Design review of a minibinder against archaeal ACR

The target was ACR, from Archaea, possibly a single domain of the protein.

Target sequence: MIRNKTSKKVLARNLKHCHSAWAKGLGCMFTFSMKHALIFHFKKQAYADLHMFFVFHPIDVLWLDGKKRVVDLEKKLLPFTYRSARCKSKFVLEFEPGTIQKTRTKLGDLIYFANNA

Starting minibinder: MRTLEELRDELGHPFNLNDPAQRDAIIELLEEIADEVEEKMGEEKVKKAREAIEKFREAKDSGMDYLSAEFMFIAIDAIKSARDILHEAIEEE

Predicted starting complex, target first:
């Protein structure tokens, strides 16, 4: 389960952790919907750009620092879109579209999830 | 002209490559980034990025299928190349 501790809302109940380069590269590619949230783990803070090539549905995205605070966000990132990272992050979280709005998630919010399931 | 930080903010907006106007807009932005970084750090710093941006523009202008993997990799290479030199220039300030 992923929660926004600041807004006290649940962001997702089902999640998958993606640590390897293979899991990160595959991501949401060749999918038509989100069955579960994705958490991409980076060993070091990095500029984590996203592309939506071969992703056939929009997603909501959170970029988190090492303390799990939201440093960037994007609502309804569309298929065939490129989105450069504006700041370094340690985690990138991907959700079904509308999640950010429904949970009132904002920059600086503190996110909770269990590390490595 | 825009500051390097303003260019980073603009590059952080999503660019939908299905839209012809957005394909044009991102190429113009990448060229502006190369121009501003060249003014600060010199021509050699931007040479690879300019080559990648030119390849992206040529793919767009020649009518390459923008849904193809080839077009997508050319676009990604150009965007990442410009982003990398932009980040270097910002860190040197």
């Amino acid at each position: 389960m992923i929660r926004n501790k600041t807004s006290k809302k649940v962001l997702a109940r089902n999640l998958k952790h993606c640590h390897s380069a293979w899991a990160k590269g595959l991501g949401c590619m060749f999918t038509f919907s989100m069955k579960h949230a994705l958490i991409f783990h980076f060993k070091k803070q990095a500029y984590a750009d996203l592309h939506m090539f071969f992703v056939f549905h929009p997603i909501d995205v959170l970029w988190l620092d090492g303390k799990k605070r939201v440093v960037d966000l994007e609502k309804k990132l569309l298929p065939f879109t490129y989105r450069s990272a504006r700041c370094k992050s340690k985690f990138v979280l991907e959700f079904e579209p509308g999640t950010i709005q429904k949970t009132r998630t904002k920059l600086g919010d503190l996110i909770y999830f269990a590390n490595n399931a | 002209m825009r500051t390097l930080e303003e260019l980073r903010d603009e590059l952080g907006h999503p660019f939908n490559l299905n839209d012809p106007a957005q394909r044009d807009a991102i190429i113009e932005l990448l060229e502006e980034i190369a121009d501003e970084v060249e003014e600060k750090m010199g021509e050699e710093k931007v040479k690879k990025a300019r080559e990648a941006i030119e390849k992206f523009r040529e793919a767009k202008d020649s009518g390459m299928d923008y849904l193809s993997a080839e077009f997508m990799f050319i676009a990604i290479d150009a965007i990442k190349s410009a982003r990398d030199i932009l980040h270097e220039a910002i860190e040197e300030e």

All structures and effects described here were computed from models of the interface, and none was measured in an experiment.

The mutant N18A+R83N scored above the starting minibinder and became the working design. Binder R83 had formed a salt bridge with target D49 and a hydrogen bond to the Y47 backbone. The shorter, neutral asparagine hydrogen-bonded to target D49 and S84 instead, while A18 gave up most of the packing on target F80. A compact polar group may suit position 83, though neither change was tested alone.

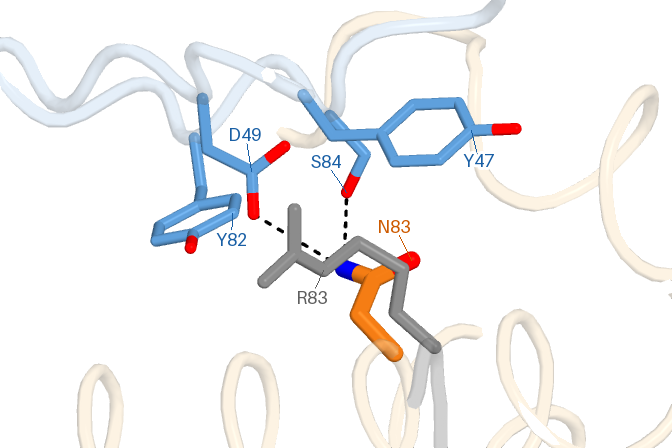
R83N is shown with target Y47, D49, Y82 and S84, with the old side chain gray, the new one orange and the target residues blue. Here and below, any dashes link polar atoms that lie close in one sampled model; the description keeps to bonds found in a majority of the models.

R8K+E91Y was expected to be a much weaker binder than the working design. K8 gained a hydrogen bond to the backbone of target R86, but Y91 traded a salt bridge with target K88 for packing on Y47. Binder N83 also lost its bond to target S84. The polar losses may have outweighed the gains.

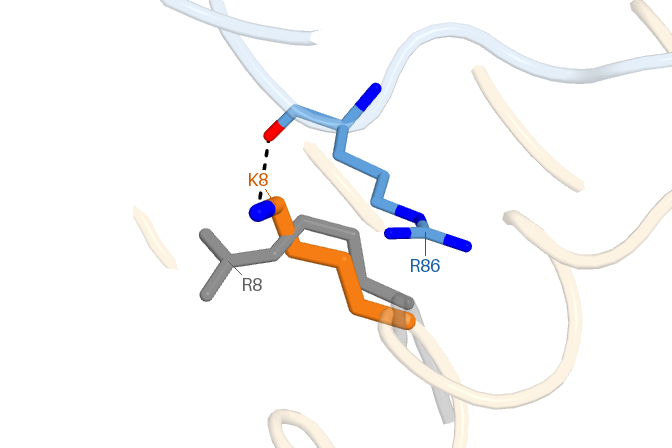
R8K is shown beside target R86.

G12N+L67I scored far below the working design and could not be placed reliably on the target. The backbone of binder G12 had hydrogen-bonded to target R83 and R86, and L67 had rested on target F80. A side chain at 12 may have crowded that close approach, although the branched isoleucine could also have contributed.

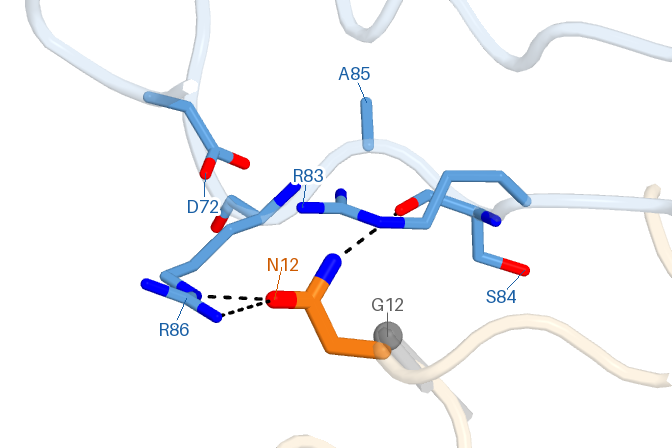
G12N is shown with target D72, R83, S84, A85 and R86.

P14L+Y66E+H87A was predicted to bind far more weakly, and its position on the target was uncertain. Binder P14, Y66 and H87 had lain against target E74, F80 and Y47, respectively. The changes removed a loop-stiffening proline and two aromatic rings at once, so the cost could not be assigned to any one.

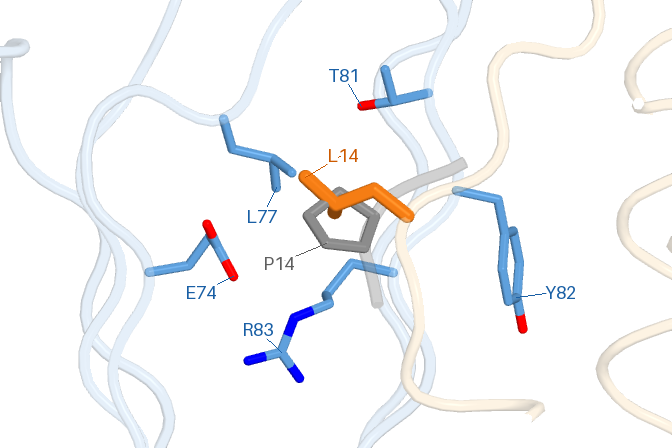
P14L is shown among target E74, L77, T81, Y82 and R83.

K80E+N83W also fell far below the working design, with no dependable bound model. Binder K80 had only grazed target Y82, whereas N83 had bonded to target D49 and S84. Tryptophan probably fitted that polar site poorly, though the charge reversal at 80 may have mattered too.

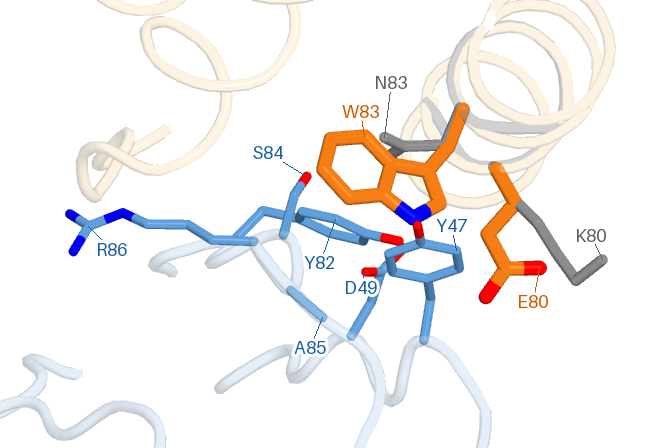
N83W and K80E are laid onto the earlier design's pose, with target Y47, D49, Y82, S84, A85 and R86.

G12H+L17F+A18L was expected to be a much weaker binder. H12 kept a backbone bond to target R83, bonded to S84 and lay against R86. F17 added target Y82 to its existing contacts with F53 and F80, and L18 packed on F80. Binder N83 lost its bond to target S84, as did position 12 its backbone bond to R86, but with so much gained, the contacts did not explain the size of the drop.

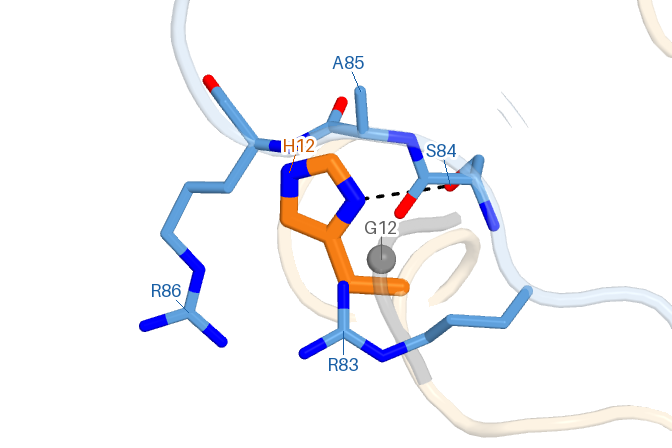
G12H is shown with target R83, S84, A85 and R86.

With I76S+H87D, the score dropped far below the working design's and no reliable pose emerged. Binder I76 had nestled against target H51, F53 and Y82, and H87 against target Y47. Small polar side chains would be expected to cover these rings poorly.

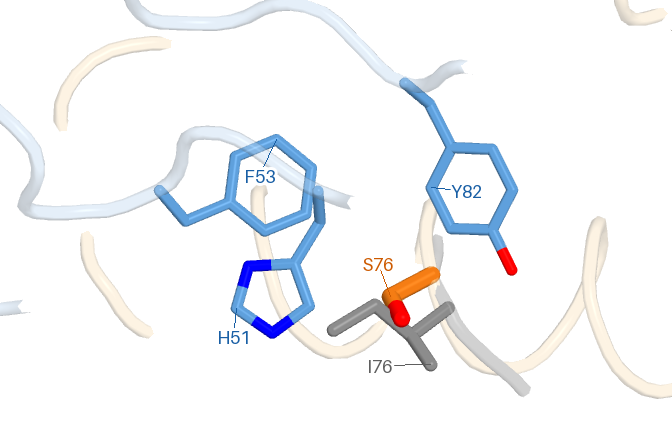
I76S is shown with target H51, F53 and Y82.

L11R+Y66N+I79Y scored far lower as well, without a convincing placement. Binder L11 had made only slight contact with target S84, but Y66 had covered target F80 and I79 had met target Y82. Losing the ring at 66 or adding bulk at 79 were both plausible causes.

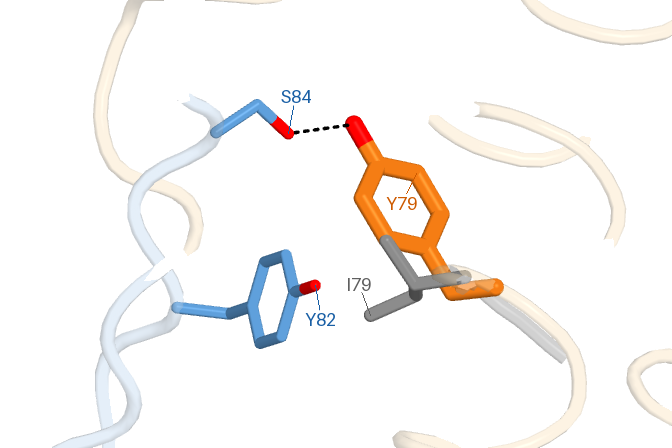
I79Y is shown beside target Y82 and S84.

A69Y+K80W+N83Y was predicted to be a far weaker binder, and its binding geometry was unresolved. Binder A69 and K80 had just brushed target F54 and Y82, and N83 had supplied hydrogen bonds to target D49 and S84. Three large rings may have been more than the interface could hold.

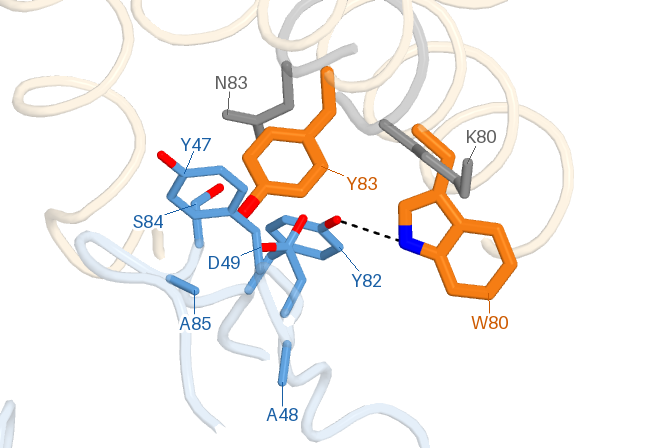
N83Y and K80W are shown with target Y47, A48, D49, Y82, S84 and A85.

R8Q+L67G scored below the working design. Position 8 stayed at the fringe, with Q8 lightly touching target Y47 and R86. Glycine at 67 lost leucine's packing on target F80 and only skimmed F54 and F80, which suggested that a nonpolar side chain was useful there.

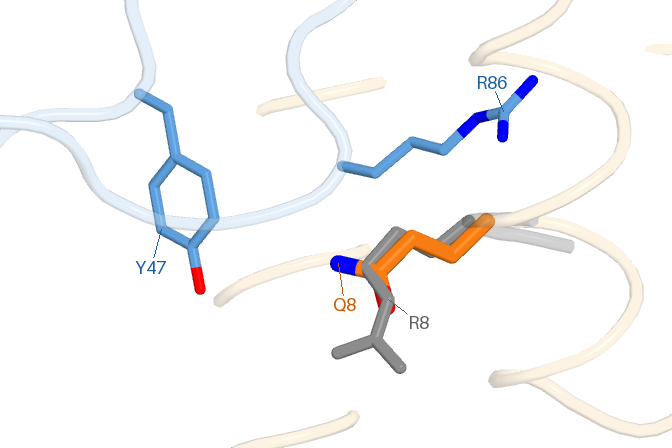
R8Q is shown with target Y47 and R86.

For N16T+Y66W, the prediction was much weaker binding. T16 turned a glancing contact into a hydrogen bond with the backbone of target F80, and W66 still lay on that residue. Binder F15 gained packing on target Y82 and M72 on F80, while I76 lost it on Y82. These shifts did not clearly account for so large a decline.

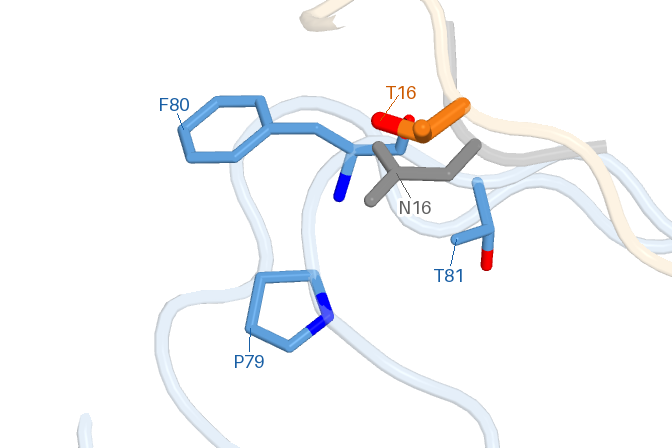
N16T is shown with target P79, F80 and T81.

F15H+I79V was expected to be a weaker binder. H15 retained the backbone-to-backbone hydrogen bond with target Y82, and V79 still packed on its side chain. Binder E91 gained a bond to target Y47, while N83 lost its bond to target S84. With both changed positions keeping their contacts, the cause was unclear.

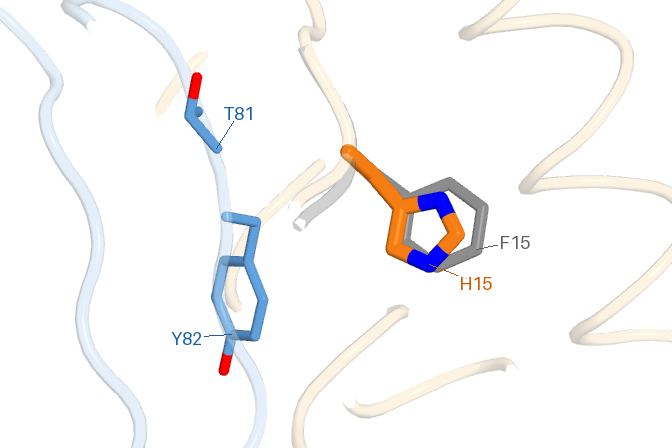
F15H is shown beside target T81 and Y82.

A69L+K80A scored above the working design and replaced it. Binder A69 had scarcely reached target F54, whereas leucine packed against the ring. Position 80 remained in marginal contact with target Y82. The added hydrophobic contact was the likelier source of the gain, though the two changes were not separated.

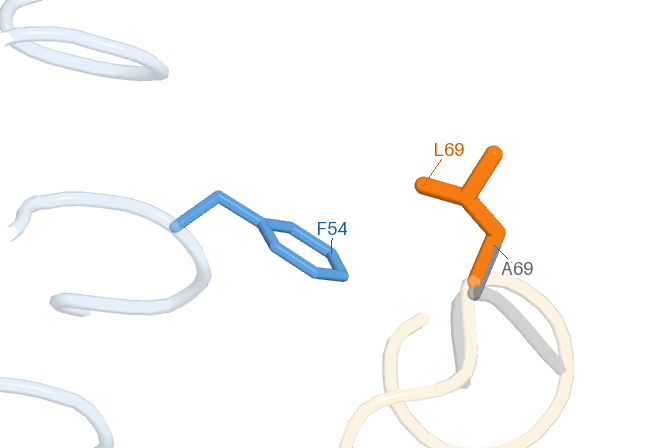
A69L is shown beside target F54.

G12Y+I76Y scored far below the new working design and yielded no trustworthy pose. Binder G12 had made backbone bonds to target R83 and R86, and I76 had sat against target H51 and F53. Tyrosine may have been too large for either site.

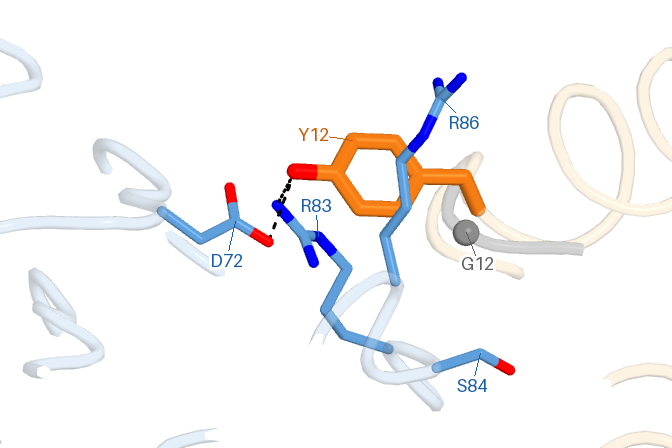
G12Y is shown with target D72, R83, S84 and R86.

E5R+M41K+L67M was expected to be a stronger binder and became the working design. Binder positions 5 and 41 had no persistent contact with the target before or after, and M67 rested on target F80 as leucine had. The flexible methionine may have fitted the ring better, but the contacts showed no clear reason for the gain.

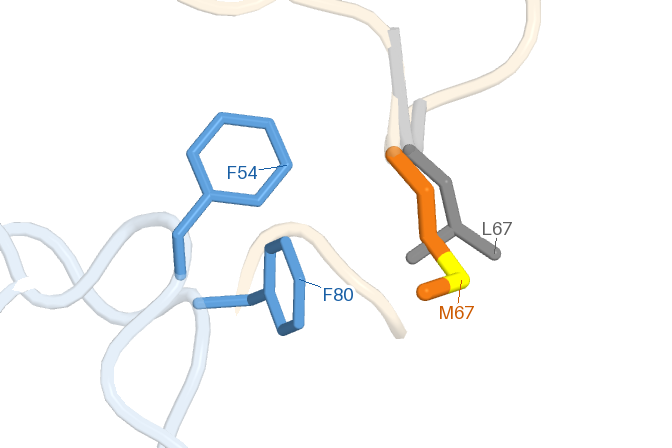
L67M is shown with target F54 and F80.

R8W+Y66Q+L69T came in far below the working design. W8 packed on target Y47 and R86 and bonded to the backbone of A85 and R86, and T69 touched target F53 and F54. Binder L11, P14 and A18 also gained contacts. However, Q66 lost hold of target F80, and binder F71 came away from target F53. Reduced cover of these aromatic residues may have outweighed the additions.

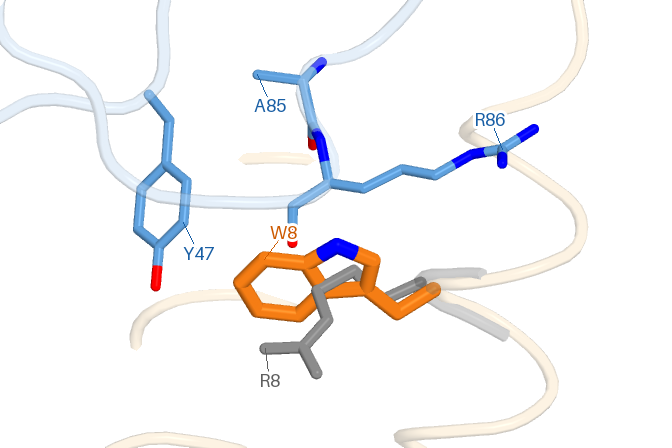
R8W is shown with target Y47, A85 and R86.

L11A+Y66F+I79V scored about level with the working design and was not carried forward. F66 and V79 preserved the packing on target F80 and Y82. A11 gained a backbone bond to target S84, and binder R8 engaged target Y47 and R86 more closely. The tyrosine hydroxyl at 66 therefore appeared dispensable, at least in this combination.

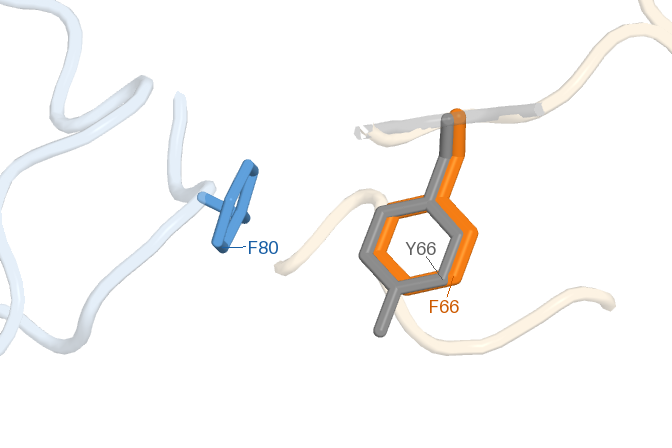
Y66F is shown beside target F80.

The best design overall carried E5R+N18A+M41K+L67M+A69L+K80A+R83N. It scored far above the starting minibinder, and its interface was predicted with confidence.

Final minibinder: MRTLRELRDELGHPFNLADPAQRDAIIELLEEIADEVEEKKGEEKVKKAREAIEKFREAKDSGMDYMSLEFMFIAIDAIASANDILHEAIEEE

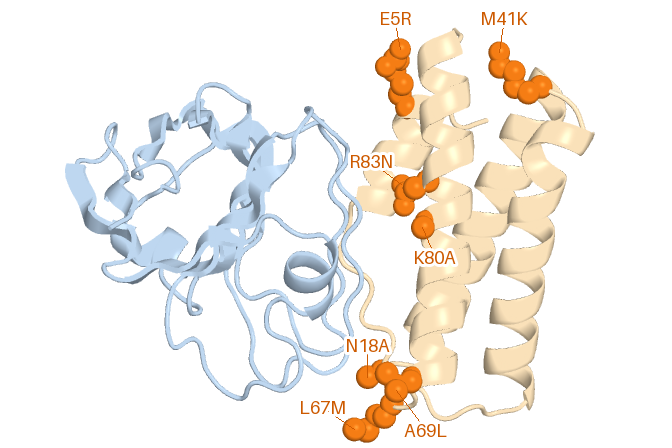
The whole final complex is shown with the target pale blue, the binder pale orange and the side chains that differ from the start as orange spheres.

The predictions favored nonpolar cover of the target's aromatic loop residues. Target F80 was met by tyrosine or phenylalanine at binder position 66 and methionine at 67. Target F53 and F54 were covered by binder L17, L69, F71 and M72, target H51 by I76, and target Y82 by isoleucine at 79, with valine tolerated in one combination. Around these, the best design kept backbone hydrogen bonds from binder G12 to target R83 and R86, and from binder F15 and L17 to target Y82 and F80. It also had binder P14 on target E74, a compact polar N83 bonded to target S84, H87 on target Y47, and E91 paired with target K88.

The predictions argued against replacing binder G12, putting polar non-aromatic residues or tryptophan at 66, changing I76 to serine or tyrosine, and placing large rings at 69, 79 or 83. Every mutant combined several changes, so these are inferences about the individual positions. Extra contacts at the edge, as around binder position 8, did not by themselves bring stronger predicted binding.